The target is a DUF29 domain-containing protein from Niveispirillum: MMDTILYERDFHAWALEQASALRKLAEERVNLPLDLPHLIEEVEYLANNELDVVEGNLTQVILHLLKLEWSAEVQPRRHWRAETAAFRANAHRRLRRSPTVRGRIDLASLYDDARRQLSEASPEIGQSLSDEPPYTLDQVLDRDWFPANRLGISDEH

The starting design is a 74-residue minibinder: MSEKDYRILEKALRLQIRLMEKLLNGESVSSEEIEEVKSLSPESLRKIEGIDEEIFEIFKSFFQILQPLLRRRS

Predicted structure:
Amino acid sequence: MMDTILYERDFHAWALEQASALRKLAEERVNLPLDLPHLIEEVEYLANNELDVVEGNLTQVILHLLKLEWSAEVQPRRHWRAETAAFRANAHRRLRRSPTVRGRIDLASLYDDARRQLSEASPEIGQSLSDEPPYTLDQVLDRDWFPANRLGISDEH
Amino acid sequence: MSEKDYRILEKALRLQIRLMEKLLNGESVSSEEIEEVKSLSPESLRKIEGIDEEIFEIFKSFFQILQPLLRRRS
């Protein structure tokens, strides 16, 4: 039996465990008059939603880090840094509730999404972006880390 | 356990899952929803004659996780 504190500390892991238990039950007891497929789907949705929220916020972080690294614009940089901080805070809040989500983050997919969004807004920057993710997950999550601007533009802390 | 009793346990599980979703996403939960969850407590459902212990333990696990979430919303 999981400790109540453990349940509160990793909802994502708990939800995955319940979905697994329900799947095993469905395999072992095929004639139960329960809609186990739909119950499993609903529990998996709870688990996946924790991951989806973190990944949605981190895609925005990556997008803003790319803007800070590549854009020649000076005026919006304070706004982009503030938005980055907000997206990081949202991601960290969910990771506190569901720490095992960190190991499931698909960094390459998030970068592809951010790159696609940036390319639509600024095709000239999009053409210069690497195929490989330029930032590690640690850098993306680090509240104090920002990339150097390729044109030498700097900010005050 | 009758098929009707399984439907009651399924309804209770689905309500608990829906409330978890709302609470985790910061959505409000109505007083009607809270009262319905309370009426479908482990103490109430234990009274089902010949209760399926495997399903009941799953129900209790979900109910136990939900309680701290409900307290925090207030």

The site is mostly helical. The target offers an aromatic patch (Y7, F11, W14), an aliphatic stretch (L22, L25, L39, V43, L46) and a loop carrying L32, P33 and L34, with charged residues such as R29, E42, R94 and R97 around them. The binder meets it with helices 1 and 4, plus D52 from a loop.

Every structure and binding outcome here is computed, not measured. Each step edits the incumbent, meaning the best design so far, and is compared with it.

## Step 1: positions 61 and 72

What are S to G at position 61 and R to I at position 72 likely to do to binding?

Prediction: Likely nothing. Both sit on binder helix 4. S61 only grazes the target's W14 and Q18, G61 grazes W14, and position 72 makes no lasting contact either way. The starting design remains the incumbent.

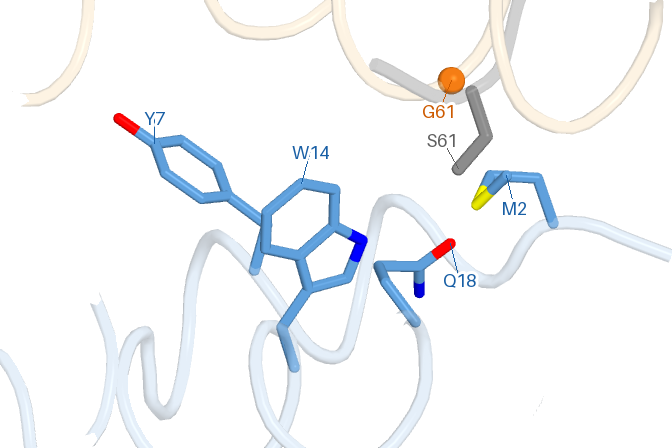
S to G at position 61 near the target's Y7, W14 and Q18, with the old side chain gray, the new one orange and target residues blue. Each close-up shows one of several predicted models, with close polar atoms joined by dashes; some don't hold up in repeat predictions, and the text doesn't count them.

## Step 2: position 65

Which binds more tightly, the incumbent or a variant with I to A at position 65?

Prediction: The variant. A65, on helix 4, rests against the target's Y7 and W14, as I65 did. Nearby, binder S61 gains hydrogen bonds to W14 and Q18, and Q64 gains a backbone hydrogen bond to Y7, although binder L24 and N25 give up bonds to R97 and R94, respectively. Removing the branched side chain may let the helix settle better. A65 is carried forward.

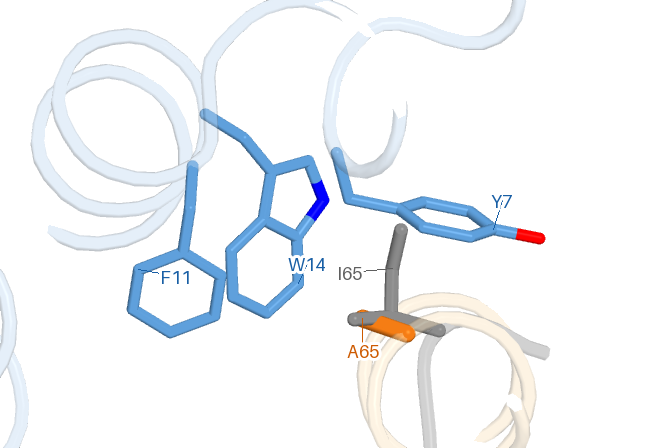
I to A at position 65, with the target's Y7, F11 and W14.

## Step 3: position 21

How does E to Q at position 21 look for binding?

Prediction: Unremarkable, with binding unchanged. On helix 1, E21 lies against the target's Y45. Q21 does too and adds L46, which binder I17 stops touching. The negative charge seems dispensable, but the incumbent stays.

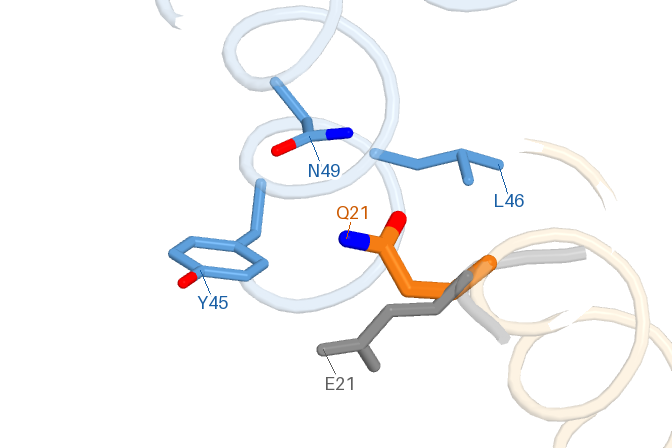
E to Q at position 21, with the target's Y45, L46 and N49.

## Step 4: position 6

Does Y to L at position 6 gain or lose affinity?

Prediction: It loses a great deal. Y6, on helix 1, spans the target's L32, P33 and L34, while L6 touches only P33. Binder E10 also loses its hydrogen bond to the target's D35 backbone. Leucine is hydrophobic but probably lacks the ring's reach across this loop. We keep Y6.

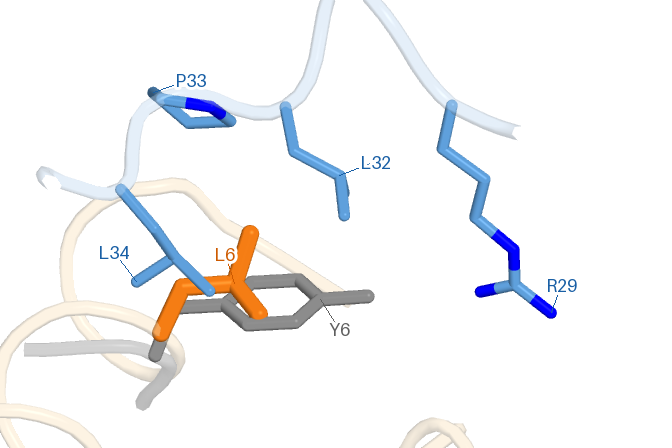
Y to L at position 6, with the target's L32, P33 and L34.

## Step 5: position 52

What is D to W at position 52 likely to do to binding?

Prediction: Likely diminish it sharply. The binder's loop residue D52 forms a salt bridge with the target's R29. W52 trades that for packing against L25, R29 and L32. Extra hydrophobic contact apparently cannot replace the charge pair, and the bulky ring may also disturb the loop. D52 stays.

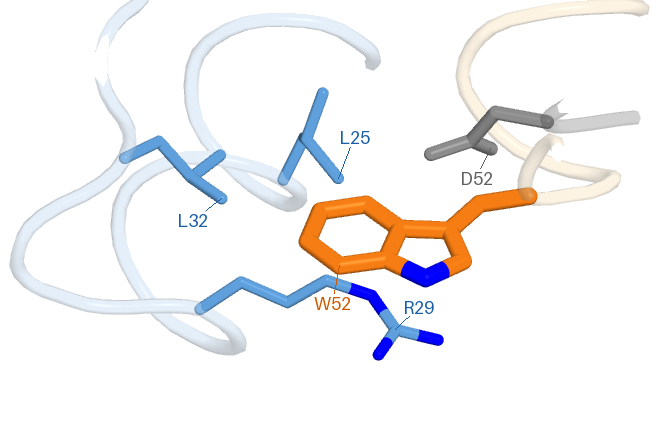
D to W at position 52, with the target's L25, R29 and L32.

## Step 6: position 24

Compare L to F at position 24 with the incumbent: which binds more tightly?

Prediction: The incumbent does. L24, on helix 1, nestles against the target's F11 and R97 and makes a backbone hydrogen bond to R94. F24 keeps the packing but loses the bond, perhaps because its larger ring displaces the backbone. The edit is dropped.

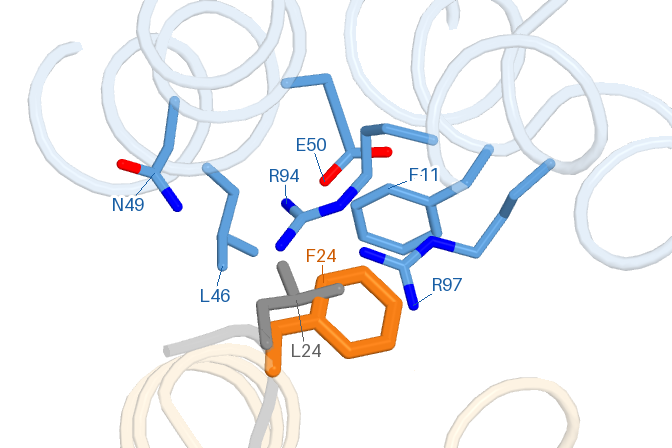
L to F at position 24, with the target's F11, R94 and R97.

## Step 7: positions 25 and 61

How do N to Y at position 25 and S to I at position 61 look for binding?

Prediction: Very poor; binding deteriorates steeply. On helix 1, Y25 preserves N25's hydrogen bond to the target's N49 and also leans on it. I61 contacts the target's D3 and W14 but has no hydroxyl for serine's bonds to W14 and Q18. The backbone bonds from binder L24 and Q64 vanish too. Either larger side chain could be responsible, and neither is kept.

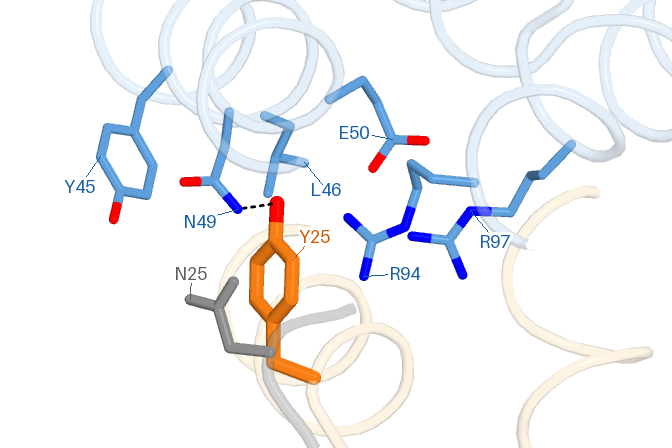
N to Y at position 25, with the target's Y45, N49 and R94.

## Step 8: position 6

Does affinity rise or fall with Y to V at position 6?

Prediction: It falls a long way. Like leucine, valine holds only the target's P33, leaving L32 and L34 behind, and binder E3 slips off P33. A short aliphatic side chain again seems unable to cover the loop. Y6 stays.

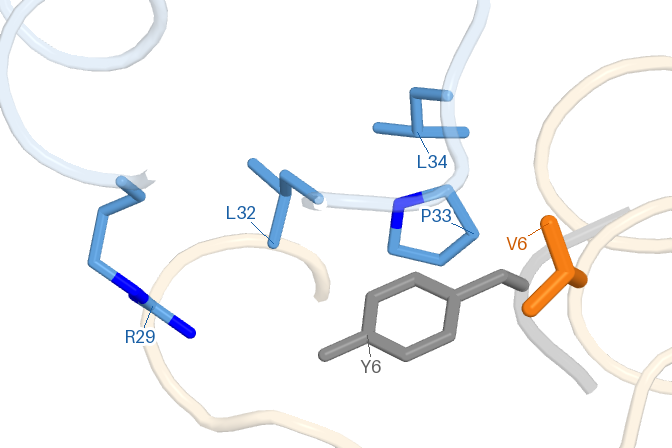
Y to V at position 6, with the target's L32, P33 and L34.

## Step 9: positions 6 and 54

What are Y to V at position 6 and E to D at position 54 likely to do together?

Prediction: Likely weaken binding severely. V6 again reaches only the target's P33. On helix 4, D54 retains E54's contact with L25 and salt bridge to R29, while escaping the like charge of E28. That brings no evident rescue, and V6 alone already accounts for a large drop. Both edits are discarded.

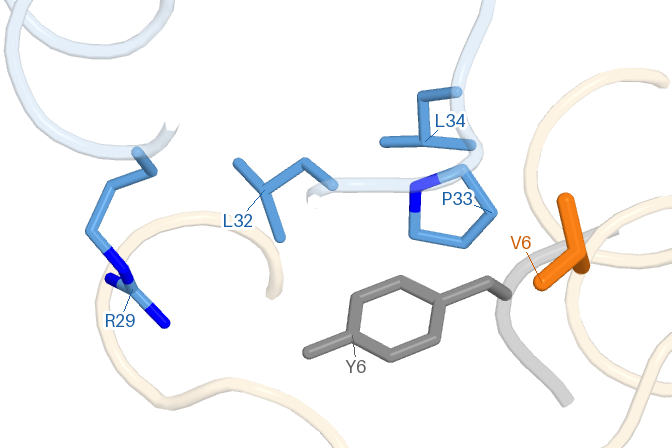
Y to V at position 6, with the target's R29, L32, P33 and L34.

## Step 10: positions 3 and 65

Which binds more tightly, the incumbent or a variant with E to D at position 3 and A to R at position 65?

Prediction: Neither; they look equivalent. D3, on helix 1, touches the target's P33 as E3 did. R65 lies along E8, F11 and W14 and hydrogen-bonds to the Y7 backbone, while binder Q64 and P68 lose hold of Y7. Gains and losses may cancel, so a long, flexible side chain can evidently fit here too. The incumbent stands.

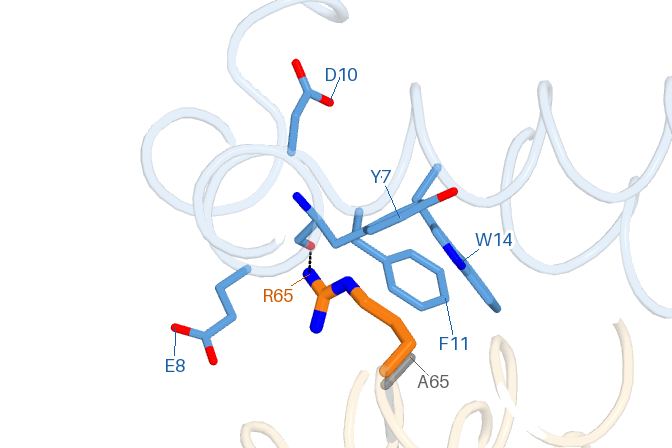
A to R at position 65, with the target's Y7, E8, F11 and W14.

## Step 11: position 6

How does Y to F at position 6 look for binding?

Prediction: Neutral, with binding about the same. F6 covers the target's L32, P33 and L34 just as Y6 does. Alongside the leucine and valine results, this suggests that the ring matters and the hydroxyl is optional. The incumbent keeps Y6.

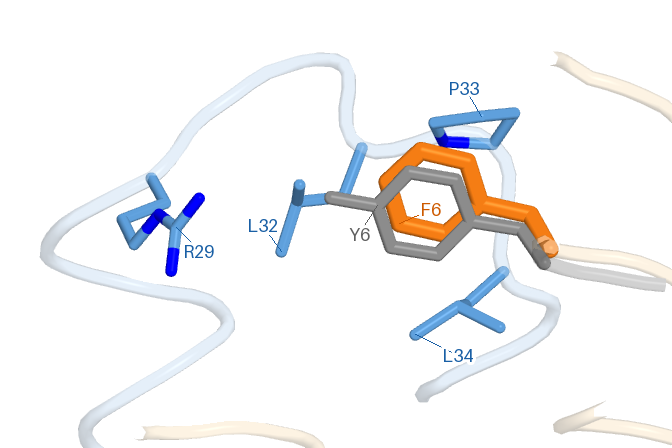
Y to F at position 6, with the target's L32, P33 and L34.

## Step 12: positions 3 and 64

Do E to I at position 3 and Q to L at position 64 gain or lose affinity?

Prediction: Neither gain nor loss. I3 still meets the target's P33. L64, on helix 4, still lies against Y7, though without Q64's backbone hydrogen bond. Hydrophobic replacements seem to offer no advantage here, and neither is adopted.

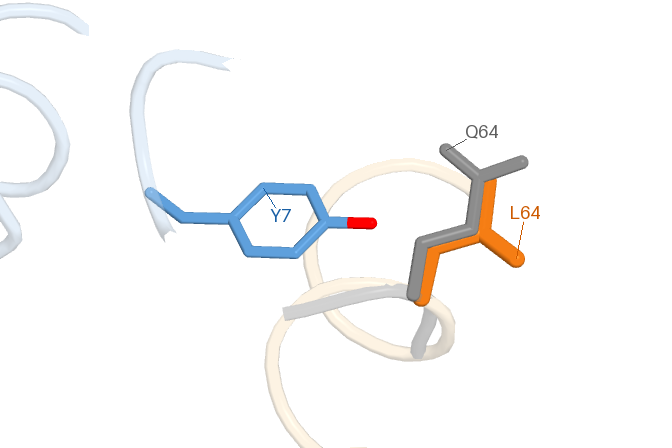
Q to L at position 64, with the target's Y7.

## Step 13: positions 24 and 64

What are L to D at position 24 and Q to I at position 64 likely to do to binding?

Prediction: Likely diminish it. D24 gains a salt bridge to the target's R97, but sits near the negative E50 and gives up both F11 and the backbone bond to R94. I64 leaves Y7 and merely brushes T4. Binder M20 and N25 also lose contact with F11 and N49, respectively. Either edit could contribute, and both are dropped.

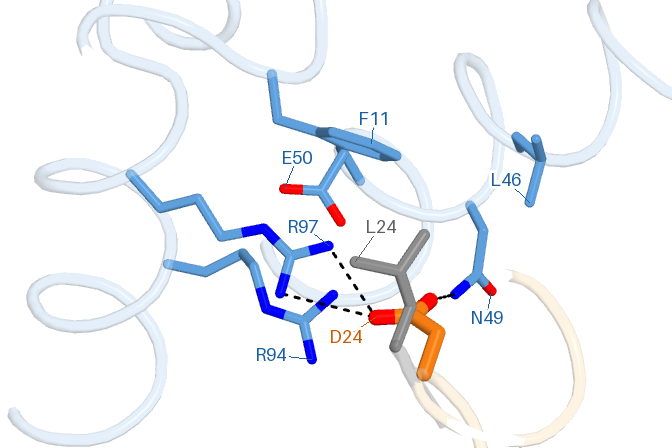
L to D at position 24, with the target's F11, E50, R94 and R97.

## Step 14: position 3

Set E to Y at position 3 beside the incumbent: which binds more tightly?

Prediction: Neither; the two look alike. Y3 touches only the target's P33, as glutamate, aspartate and isoleucine did. This position appears indifferent to side-chain chemistry, so E3 remains.

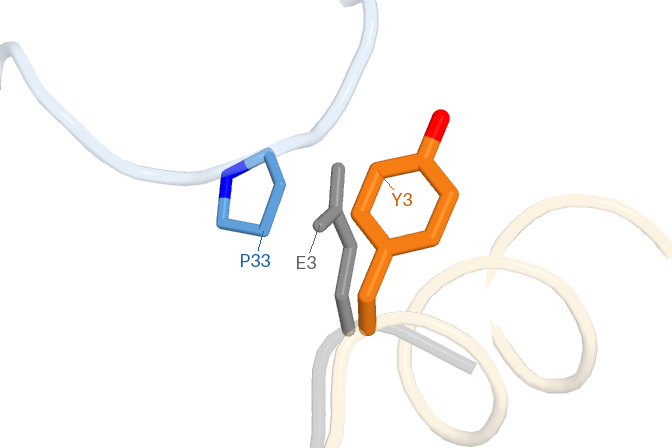
E to Y at position 3, with the target's P33.

## Step 15: positions 13 and 24

How do L to W at position 13 and L to T at position 24 look for binding?

Prediction: Promising: binding improves. On helix 1, L13 touched the target's L39, and W13 extends to L22 as well. T24 keeps the packing on F11 and R97 and the backbone bond to R94, and adds a backbone bond to R97. Binder S61 loses its bond to W14. The indole may fill hydrophobic space while compact threonine lets the backbone approach the arginines, but the two effects cannot be separated. Both edits join the incumbent.

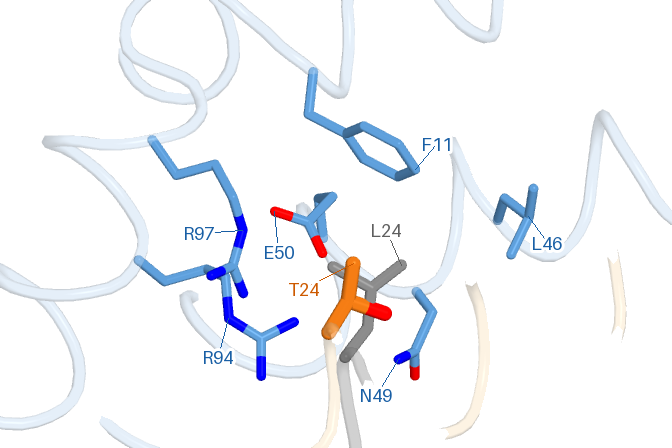
L to T at position 24, with the target's F11, R94 and R97.

## Step 16: position 68

Does P to Y at position 68 gain or lose affinity?

Prediction: No real change. P68, on helix 4, rests on the target's Y7. Y68 adds contact with E8, and binder S61 regains its bond to W14. The contacts do not explain why this fails to help. P68 stays.

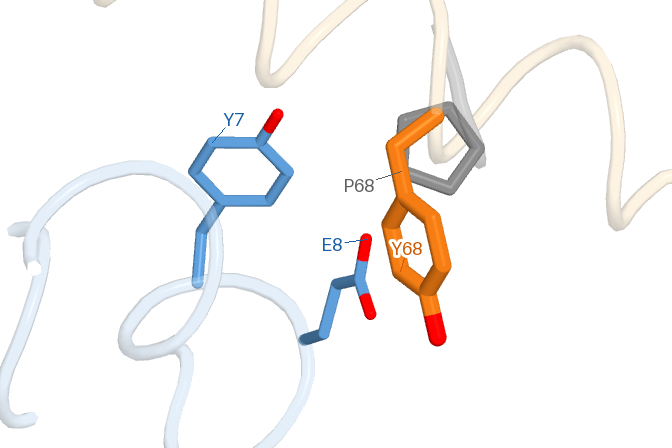
P to Y at position 68, with the target's Y7 and E8.

## What this target wants

The best design carries W13, T24 and A65, and is predicted to bind better than the start, with a confidently modelled interface: MSEKDYRILEKAWRLQIRLMEKLTNGESVSSEEIEEVKSLSPESLRKIEGIDEEIFEIFKSFFQALQPLLRRRS

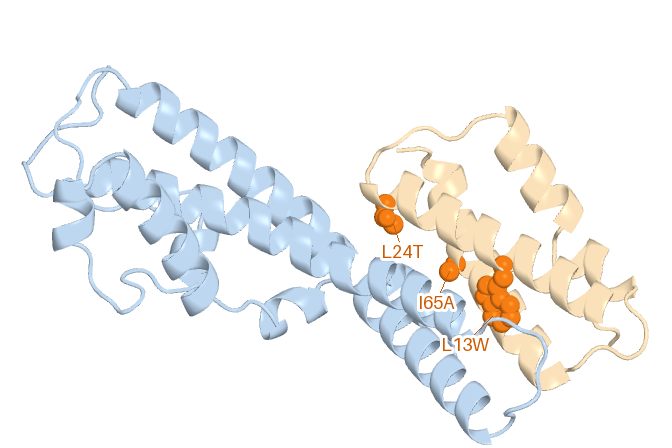
The whole final complex, with the target pale blue, the binder pale orange and side chains that differ from the start as orange spheres.

The predictions favor an aromatic ring, Y or F, at binder position 6 across the target's L32 to L34, and aspartate at 52 opposite R29. They favor W13 against L22 and L39 together with a compact, uncharged T24 beside F11 and R97. At 65, alanine suits Y7 and W14 better than isoleucine, and arginine appears tolerated.

The binder's I17, M20, I55, I58 and F62 supply hydrophobic packing in the model, and R14 pairs with the target's E42, though none was varied. Positions 3, 21, 68 and 72 look forgiving of the substitutions tried.

The predictions argue most strongly against L or V at 6, W at 52, and Y25 combined with I61. They also disfavor F24, and D24 combined with I64. Extra contact alone does not reliably improve predicted binding, particularly when it costs a salt bridge or hydrogen bond.